Target, a DNA ligase from an unclassified Caudoviricetes phage (possibly one domain of it): MNLFSIAKKKQTEEIVQDDNSRKIYELINRRRRQMLIHSIIYYRLDANIIDDTTFNVWGRELLDLQTKYPEISKMVPMYEAFKNWDATTGYDLPMTNNHDIEVAKMLIKYEEVKNEK
Starting binder, a nanobody of 121 residues: QVQLVESGGGLVQAGGSLRLSCAASGFTFEGSRPYWYRQAPGKEREWVAAISALGDITRYADSVKGRFTISRDNAKNTVYLQMNSLKPEDTAVYYCNVRLRLVITPSEEYWGQGTQVTVSA

Here is the predicted structure of the unmutated complex.
């Protein structure tokens, strides 16, 4: 690892250490995961465990956060999948990762058990 | 403007087959969830079949399982219903219904005009 790579890595960590930046980082990350997982539930597993209004609000919030905080957005996981995402649909999100599909299946199962109680 | 146009209906004898088509235009068909419904005279509209947005999961009403097959062709913006072993009780107007989930705008639902299927004894 050369000195340039070490300096870039340290700069990334410094940007997210202040409380407000860390909250934005975590919210973008949560919203990206939410958009992806619920898109897998809807499109790949043919199910739905949230209403469309909730999905719409989360998608709009994510788009606004990415626009307002572009430097933080670049550091959050799944940046490549979301950098050109225009929040029209979740259909074009990368829904083929087996771990993400299993998470989606577990959420469906959890909602079924919760609603039976 | 959005259009769903059903075709392929007609008169057929019991035991026969028909293939219904529903051609979509005016919206992004890929990613939608299409459904077939039917309505017999004097009865309420009932669900018949559904296919997932990716095309890999199909669901059917019990009355048609094993006889009907839903499929989709995204390149042609079309959903199909292959109806085999038709019975007089399958006589109805068949409707195409397409639901489209959107994110920053409200989700949409569209209906076609229907196509008549008549199965004679």
């Amino acid at each position: 690892m050369n000195l340039f790579s070490i300096a870039k890595k340290k700069q990334t960590e410094e940007i997210v250490q202040d409380d407000n930046s860390r909250k934005i980082y975590e919210l973008i990350n949560r919203r990206r995961r939410q958009m992806l997982i619920h898109s897998i539930i809807y499109y790949r597993l043919d199910a739905n465990i949230i209403d469309d209004t909730t999905f719409n609000v989360w998608g709009r919030e994510l788009l606004d956060l990415q626009t307002k905080y572009p430097e933080i957005s670049k550091m959050v996981p799944m940046y490549e999948a979301f950098k050109n995402w225009d929040a029209t649909t979740g259909y074009d999100l990368p829904m083929t990762n087996n771990h993400d599909i299993e998470v989606a299946k577990m959420l469906i199962k959890y909602e079924e058990v919760k609603n039976e109680k | 403007q959005v259009q769903l146009v059903e075709s392929g209906g007609g008169l057929v004898q019991a035991g026969g087959s028909l293939r219904l088509s529903c051609a979509a235009s005016g919206f992004t068909f890929e990613g939608s969830r299409p459904y077939w419904y039917r309505q017999a005279p004097g009865k309420e509209r009932e669900w018949v079949a559904a296919i997932s947005a990716l095309g890999d999961i199909t669901r059917y009403a019990d009355s048609v399982k094993g006889r009907f097959t839903i499929s989709r062709d995204n390149a042609k913006n079309t959903v199909y219903l292959q109806m085999n072993s038709l019975k007089p009780e399958d006589t109805a107007v068949y409707y195409c219904n397409v639901r489209l989930r959107l994110v920053i705008t409200p989700s949409e639902e569209y209906w076609g005009q229907g196509t008549q299927v008549t199965v004679s004894a």

Residues were numbered sequentially along each chain. All structures here were modelled and all outcomes computed, so every statement about binding is a prediction, not a measurement.

The site on the target combined helical residues (among them Y42, Y43, R44, D52, F55, N56, R60 and L63) with loop residues, notably D46 to N48 and W85 to Y91. It offered acidic, basic, aromatic and greasy patches side by side. In the starting model, binder R33 and R59 paired with target D46, and R101 with D52. Binder V103 sat among F55, G59, W85, A87, T88 and T89, while I57 covered L45. The starting binder served as the first template.

The first candidate carried the edits D56A and L102I. With both in place, the target was predicted to be engaged worse than by the template, which was kept. In the template, D56 in CDR2 lightly touched target R44, and L102 in CDR3 made slight contact with F55, N56 and T88. The variant's own contacts could not be modelled reliably. Alanine removes a negative charge near R44, which may have contributed.

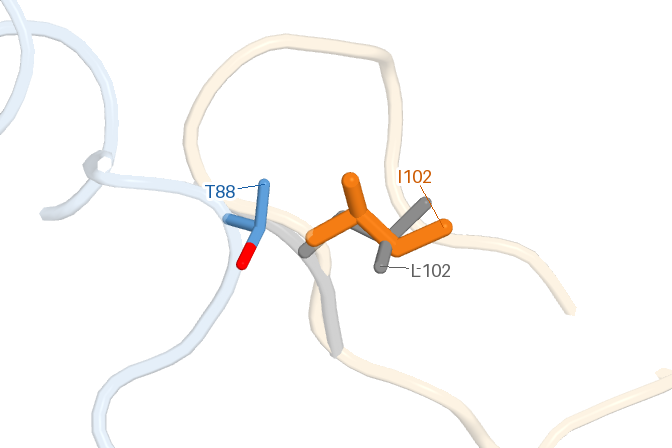
Close-up of L102I near target T88, with the old side chain gray, the new one orange and the target's residues blue. Only one of the repeated predictions is pictured each time, with dashes for its possible hydrogen bonds; the text counts only contacts that most of the models share.

The next candidate combined S52P in CDR2 with I104Y in CDR3. With these edits, the binder was predicted to grip the target worse, and the template stayed. S52 had rested against target D46. I104 had lain on R60 and A87 and exchanged backbone hydrogen bonds with both. No trustworthy placement emerged for the new residues. Tyrosine is much bulkier than isoleucine and may have fitted poorly beside R60 and A87.

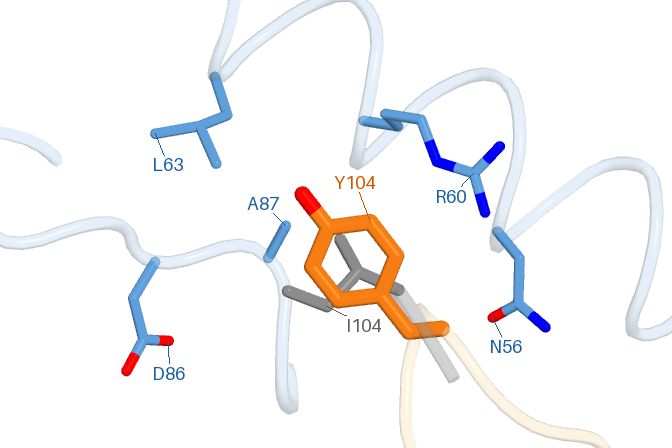
Close-up of I104Y with target residues N56, R60, L63, D86 and A87.

L54Q and D56E, both in CDR2, were then tried together. The variant was a keeper, predicted to bind the target better, and it became the template. L54 had covered target Y43, R44 and Y91; Q54 gave up Y43 but kept the other two and added a hydrogen bond to R44. D56 had only grazed R44, whereas E56 formed a salt bridge with it. The likely reason is that polar and acidic side chains suit the positive charge of R44, though the two edits were not separated.

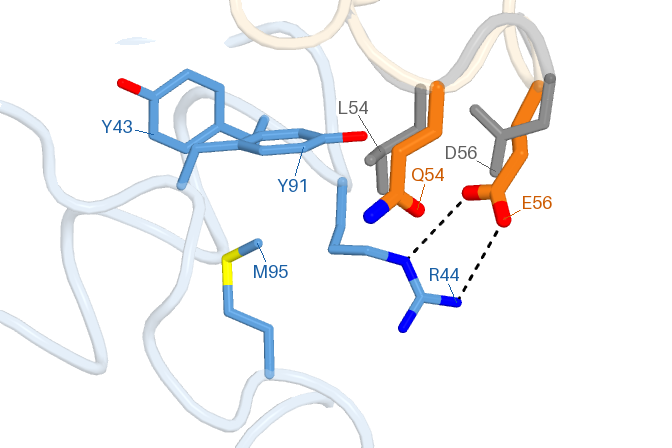
Close-up of L54Q and D56E with target residues Y43, R44, Y91 and M95.

I57G in CDR2 was paired with R99L in CDR3. Should the binder carry both, its affinity for the target was expected to fall by a large margin, so the template was retained. I57 had packed against target L45 and D46, and R99 had made only light contact with Y42. The variant's interface was not resolved with confidence. Glycine has no side chain with which to cover L45, a plausible source of the loss.

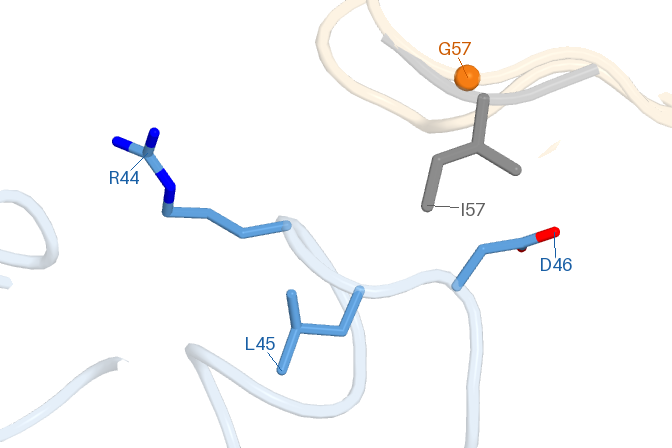
Close-up of I57G with target residues R44, L45 and D46.

Two neighbours in CDR3 changed next, I104F and T105V. Seemingly, the variant's affinity for the target, compared with that of the template, was far lower in the predictions, and neither edit was carried forward. I104 had packed on target R60 and A87 with a backbone hydrogen bond to R60, while the backbone of T105 had bonded to N56. The new contacts remained uncertain. Phenylalanine's greater bulk may have been hard to accommodate at position 104.

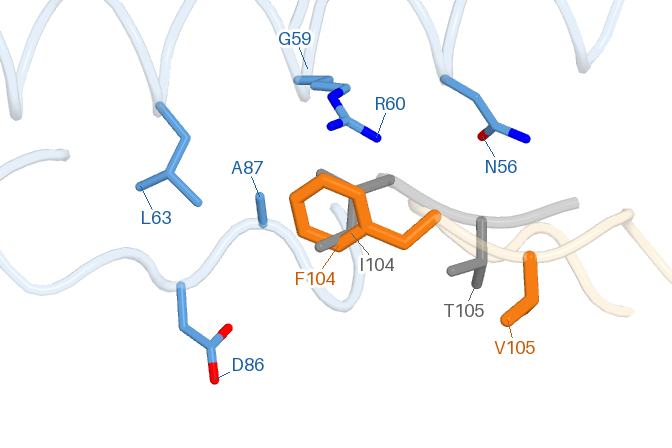
Close-up of I104F and T105V with target residues N56, G59, R60, L63, D86 and A87.

Another candidate carried G31S and R33K in CDR1 with R99F in CDR3. This variant was predicted to lose much of its affinity, and the template was unchanged. G31 had lightly touched target Y43 and Y91, R33 had packed on Y42 and D46 with a salt bridge to D46, and R99 had brushed Y42. No dependable pose was obtained. Lysine keeps the positive charge of arginine, so charge alone does not account for the drop, and the contacts do not show which edit caused it.

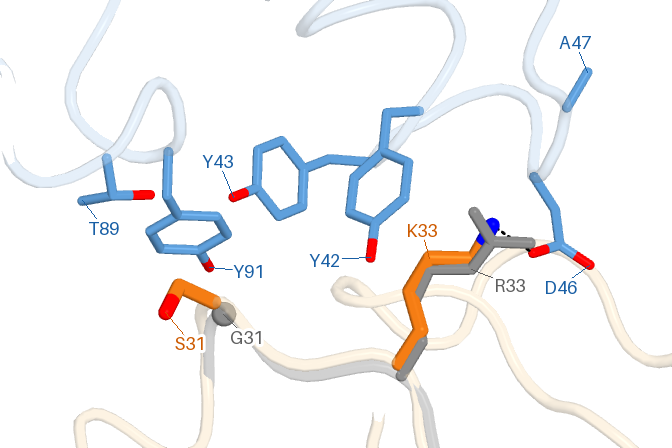
Close-up of R33K and G31S with target residues Y42, Y43, D46, A47, T89 and Y91.

G31A, R101L and I104L were introduced together. With them in place, the target was predicted to be engaged better than by the template, and all three were carried forward. A31 packed on target T89 and Y91. L101 lost the salt bridge to D52 and the hydrogen bond to N48 that R101 had made, but still covered Y42 and F55, touched D52 and gained a backbone hydrogen bond to Y43. L104 kept R60 and exchanged A87 for L63. Elsewhere, R33 gained hydrogen bonds to N48 and the backbone of A47, S107 packed on D52, and E30 lost its hydrogen bond to Y91. Greasy contact between L104 and L63 may have helped, but the edits came as a set.

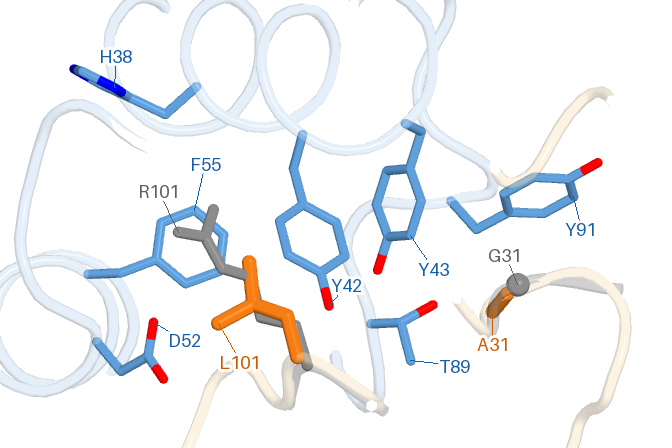
Close-up of R101L and G31A with target residues H38, Y42, Y43, D52, F55, T89 and Y91.

I57K was combined with L104F. With this pair, the binder was predicted to grip the target far worse, and the template held. I57 had covered target L45, and L104 had packed on R60 and L63 while its backbone bonded to R60. The replacements could not be placed reliably. A charged lysine is a poor match for greasy L45, which could explain part of the loss.

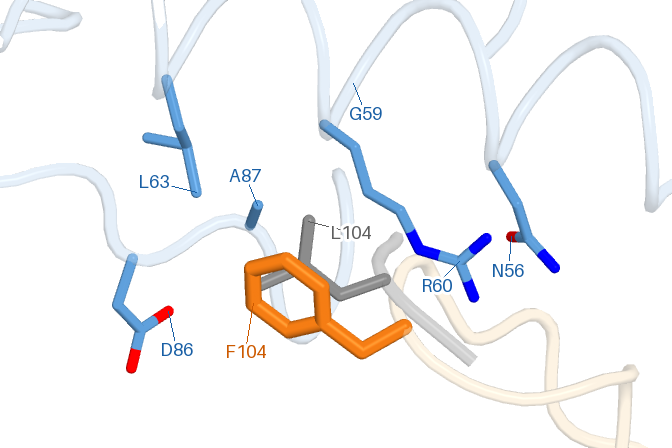
Close-up of L104F with target residues N56, G59, R60, L63, D86 and A87.

R33F, A53M and L101M formed the following candidate. The variant was one to drop, predicted to bind the target much more weakly, and the template stayed. R33 had held target D46 by a salt bridge, packed on Y42 and bonded to N48 and the backbone of A47. A53 had rested on Y43, and L101 on Y42, D52 and F55. The variant's contacts were not settled. Phenylalanine cannot replace the charge that R33 set against D46, probably a serious cost.

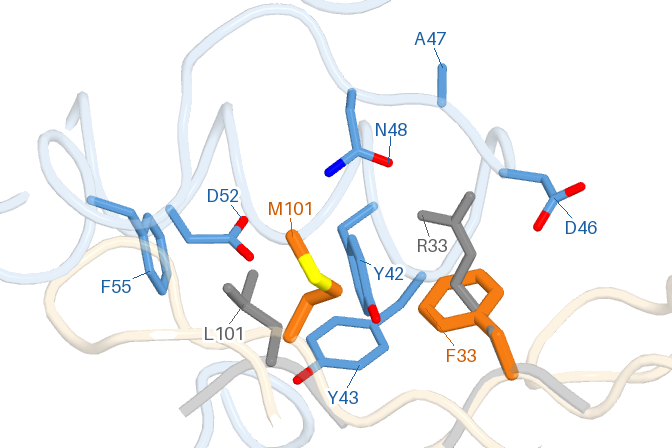
Close-up of L101M and R33F, the variant laid onto the earlier design's pose, with target residues Y42, Y43, D46, A47, N48, D52 and F55.

R33K returned, now with L101I. Should the binder carry these edits, its affinity for the target was expected to fall sharply, and neither was kept. The template contacts at stake were those of R33 with target Y42, D46, A47 and N48, and those of L101 with Y42, Y43, D52 and F55. No firm pose was found for the variant. Both replacements are chemically close to the originals, so the contacts leave the size of the loss unexplained.

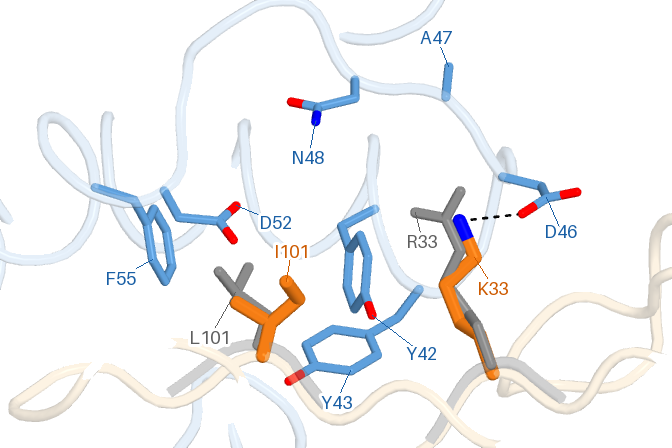
Close-up of L101I and R33K with target residues Y42, Y43, D46, A47, N48, D52 and F55.

A31G and L101R restored the starting residues at both positions. Seemingly, the variant's affinity for the target, compared with that of the template, was higher in the predictions, and it became the new template. G31 touched target Y42, Y43 and Y91 only lightly, giving up A31's packing on T89 and Y91. R101 covered Y42 and F55, and its side chain hydrogen-bonded to N48 and the backbone of H38; the original salt bridge to D52 did not return. R33 lost its bond to N48, while S107 exchanged packing on D52 for a backbone hydrogen bond to it. The polar reach of R101 is a likely contributor.

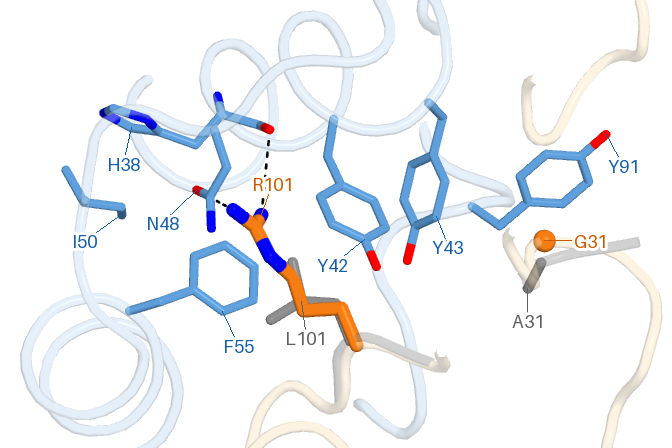
Close-up of L101R and A31G with target residues H38, Y42, Y43, N48, I50, F55 and Y91.

R33Q was tried with L100I in CDR3. The variant was predicted to keep its affinity, roughly level with the template, which therefore stayed as it was. Q33 still packed on target Y42 and replaced the salt bridge to D46 with a hydrogen bond. L100 had lightly touched Y42 and T89, and I100 held no steady contact. E30 gained a hydrogen bond to Y91, and A53 packed on Y91. Glutamine's polarity was apparently enough to keep D46 engaged.

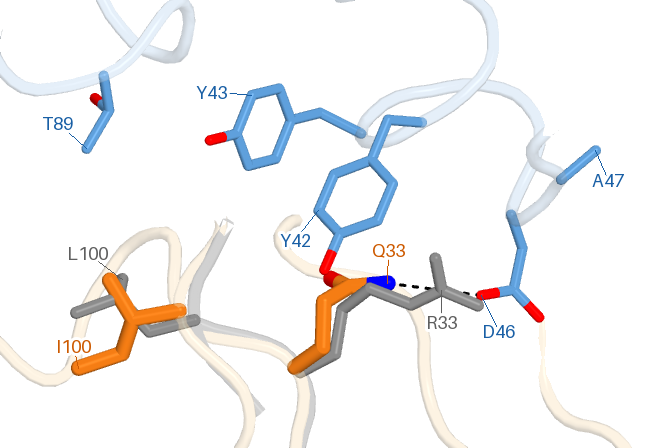
Close-up of R33Q and L100I with target residues Y42, Y43, D46, A47 and T89.

L102R and L104F came next. With both in place, the target was predicted to be engaged far worse than by the template, and they were set aside. The backbone of L102 had bonded to target N56, and L104 had packed on R60, L63 and A87. The model gave no reliable view of the new contacts. As with the earlier aromatic residues at position 104, excess bulk is a reasonable suspect.

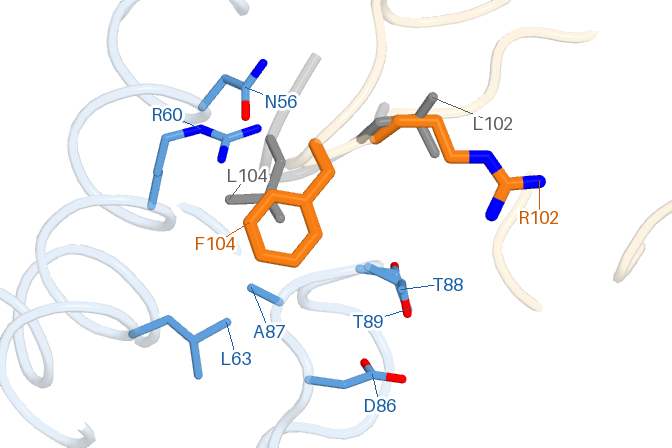
Close-up of L104F and L102R with target residues N56, R60, L63, D86, A87, T88 and T89.

Three aromatic residues, E30F, G31Y and I57Y, were then introduced at once. With them, the binder was predicted to grip the target far worse, and the template was kept. E30 had packed on target Y91, G31 had lightly touched Y42, Y43 and Y91, and I57 had covered L45. The new arrangement was not modelled with confidence. Added bulk at three contact positions may have been too much, but no single edit can be blamed.

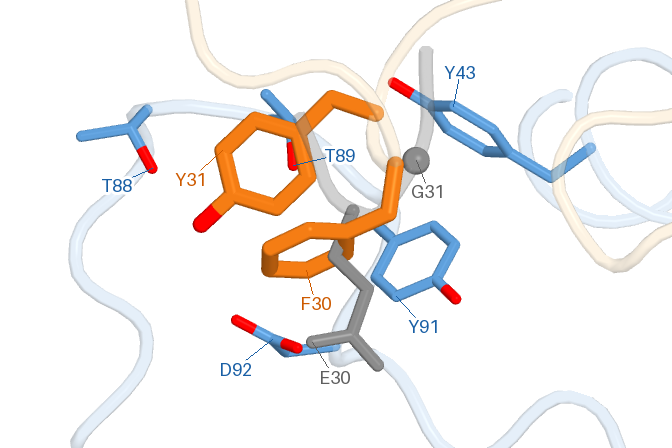
Close-up of G31Y and E30F with target residues Y43, T88, T89, Y91 and D92.

R33L was combined with A53G. The variant was another to drop, predicted to bind the target far more weakly, and the template remained. R33 had packed on target Y42 and D46 with a salt bridge to D46, and A53 had rested on Y43. No pose could be trusted for the pair. Leucine offers D46 neither charge nor a hydrogen bond, which probably mattered.

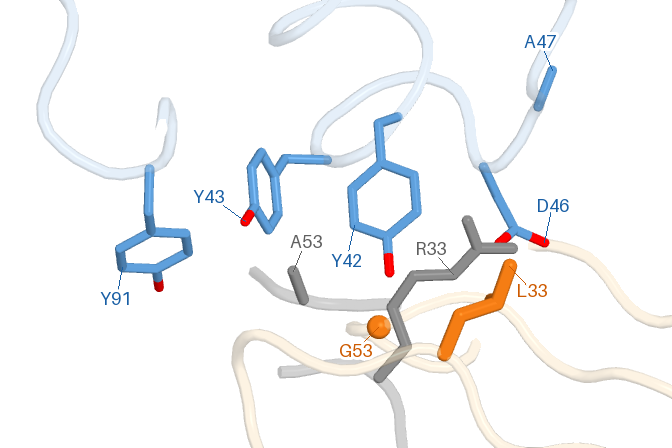
Close-up of R33L and A53G with target residues Y42, Y43, D46, A47 and Y91.

R101G and T105I were tested together. Should the binder carry them, its affinity for the target was expected to fall greatly, and the template was not replaced. R101 had covered target Y42 and F55 and hydrogen-bonded to N48 and the backbone of H38, while the backbone of T105 had bonded to N56. The variant's contacts stayed unresolved. Glycine removes everything the side chain at 101 supplied, a likely cause.

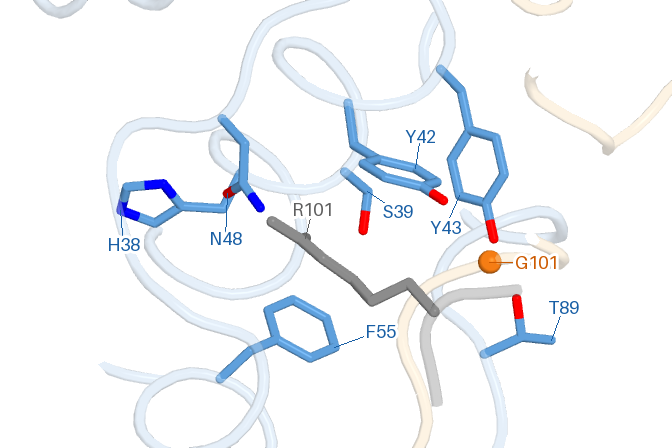
Close-up of R101G with target residues H38, S39, Y42, Y43, N48, F55 and T89.

The best design was the template set by A31G and L101R. It differed from the starting binder by L54Q, D56E and I104L, and was predicted to bind far better, through an interface modelled with moderate confidence.
Final binder: QVQLVESGGGLVQAGGSLRLSCAASGFTFEGSRPYWYRQAPGKEREWVAAISAQGEITRYADSVKGRFTISRDNAKNTVYLQMNSLKPEDTAVYYCNVRLRLVLTPSEEYWGQGTQVTVSA

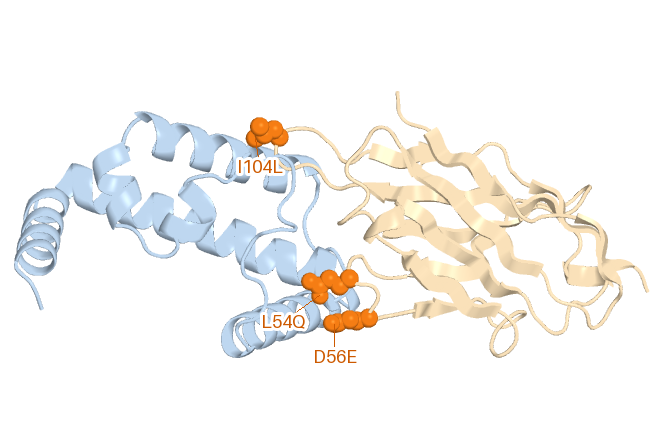
The whole final complex, with the target pale blue, the binder pale orange and the side chains that differ from the start shown as orange spheres.

For this target, the predictions favor a binder that answers each patch in kind. Near R44, Q54 and E56 were favored as a pair, supplying a hydrogen bond and a salt bridge. Facing D46, position 33 did well with arginine and about equally with glutamine; lysine, phenylalanine and leucine appeared only in losing candidates, always with other edits. R59 also paired with D46 but was never varied.

Position 57 appears to need a greasy side chain over L45, since glycine, lysine and tyrosine all accompanied large losses. At 104, leucine is the best supported choice: I104L alone separated the final design from the template set by L54Q and D56E, and the final design ranked higher. Tyrosine and phenylalanine there always coincided with losses, though never as lone edits. Position 101 favored arginine and tolerated leucine in one improved design, while methionine, isoleucine and glycine came only with losses. Position 31 worked with glycine or alanine, whereas serine and tyrosine appeared in failing combinations.

V103, never varied, filled the pocket around F55, W85 and A87, and the backbones of residues 102, 103 and 105 all bonded to N56. The predictions therefore favor leaving this stretch of CDR3 intact, and avoiding added bulk at 104, lost polarity at 33 and lost greasy cover at 57.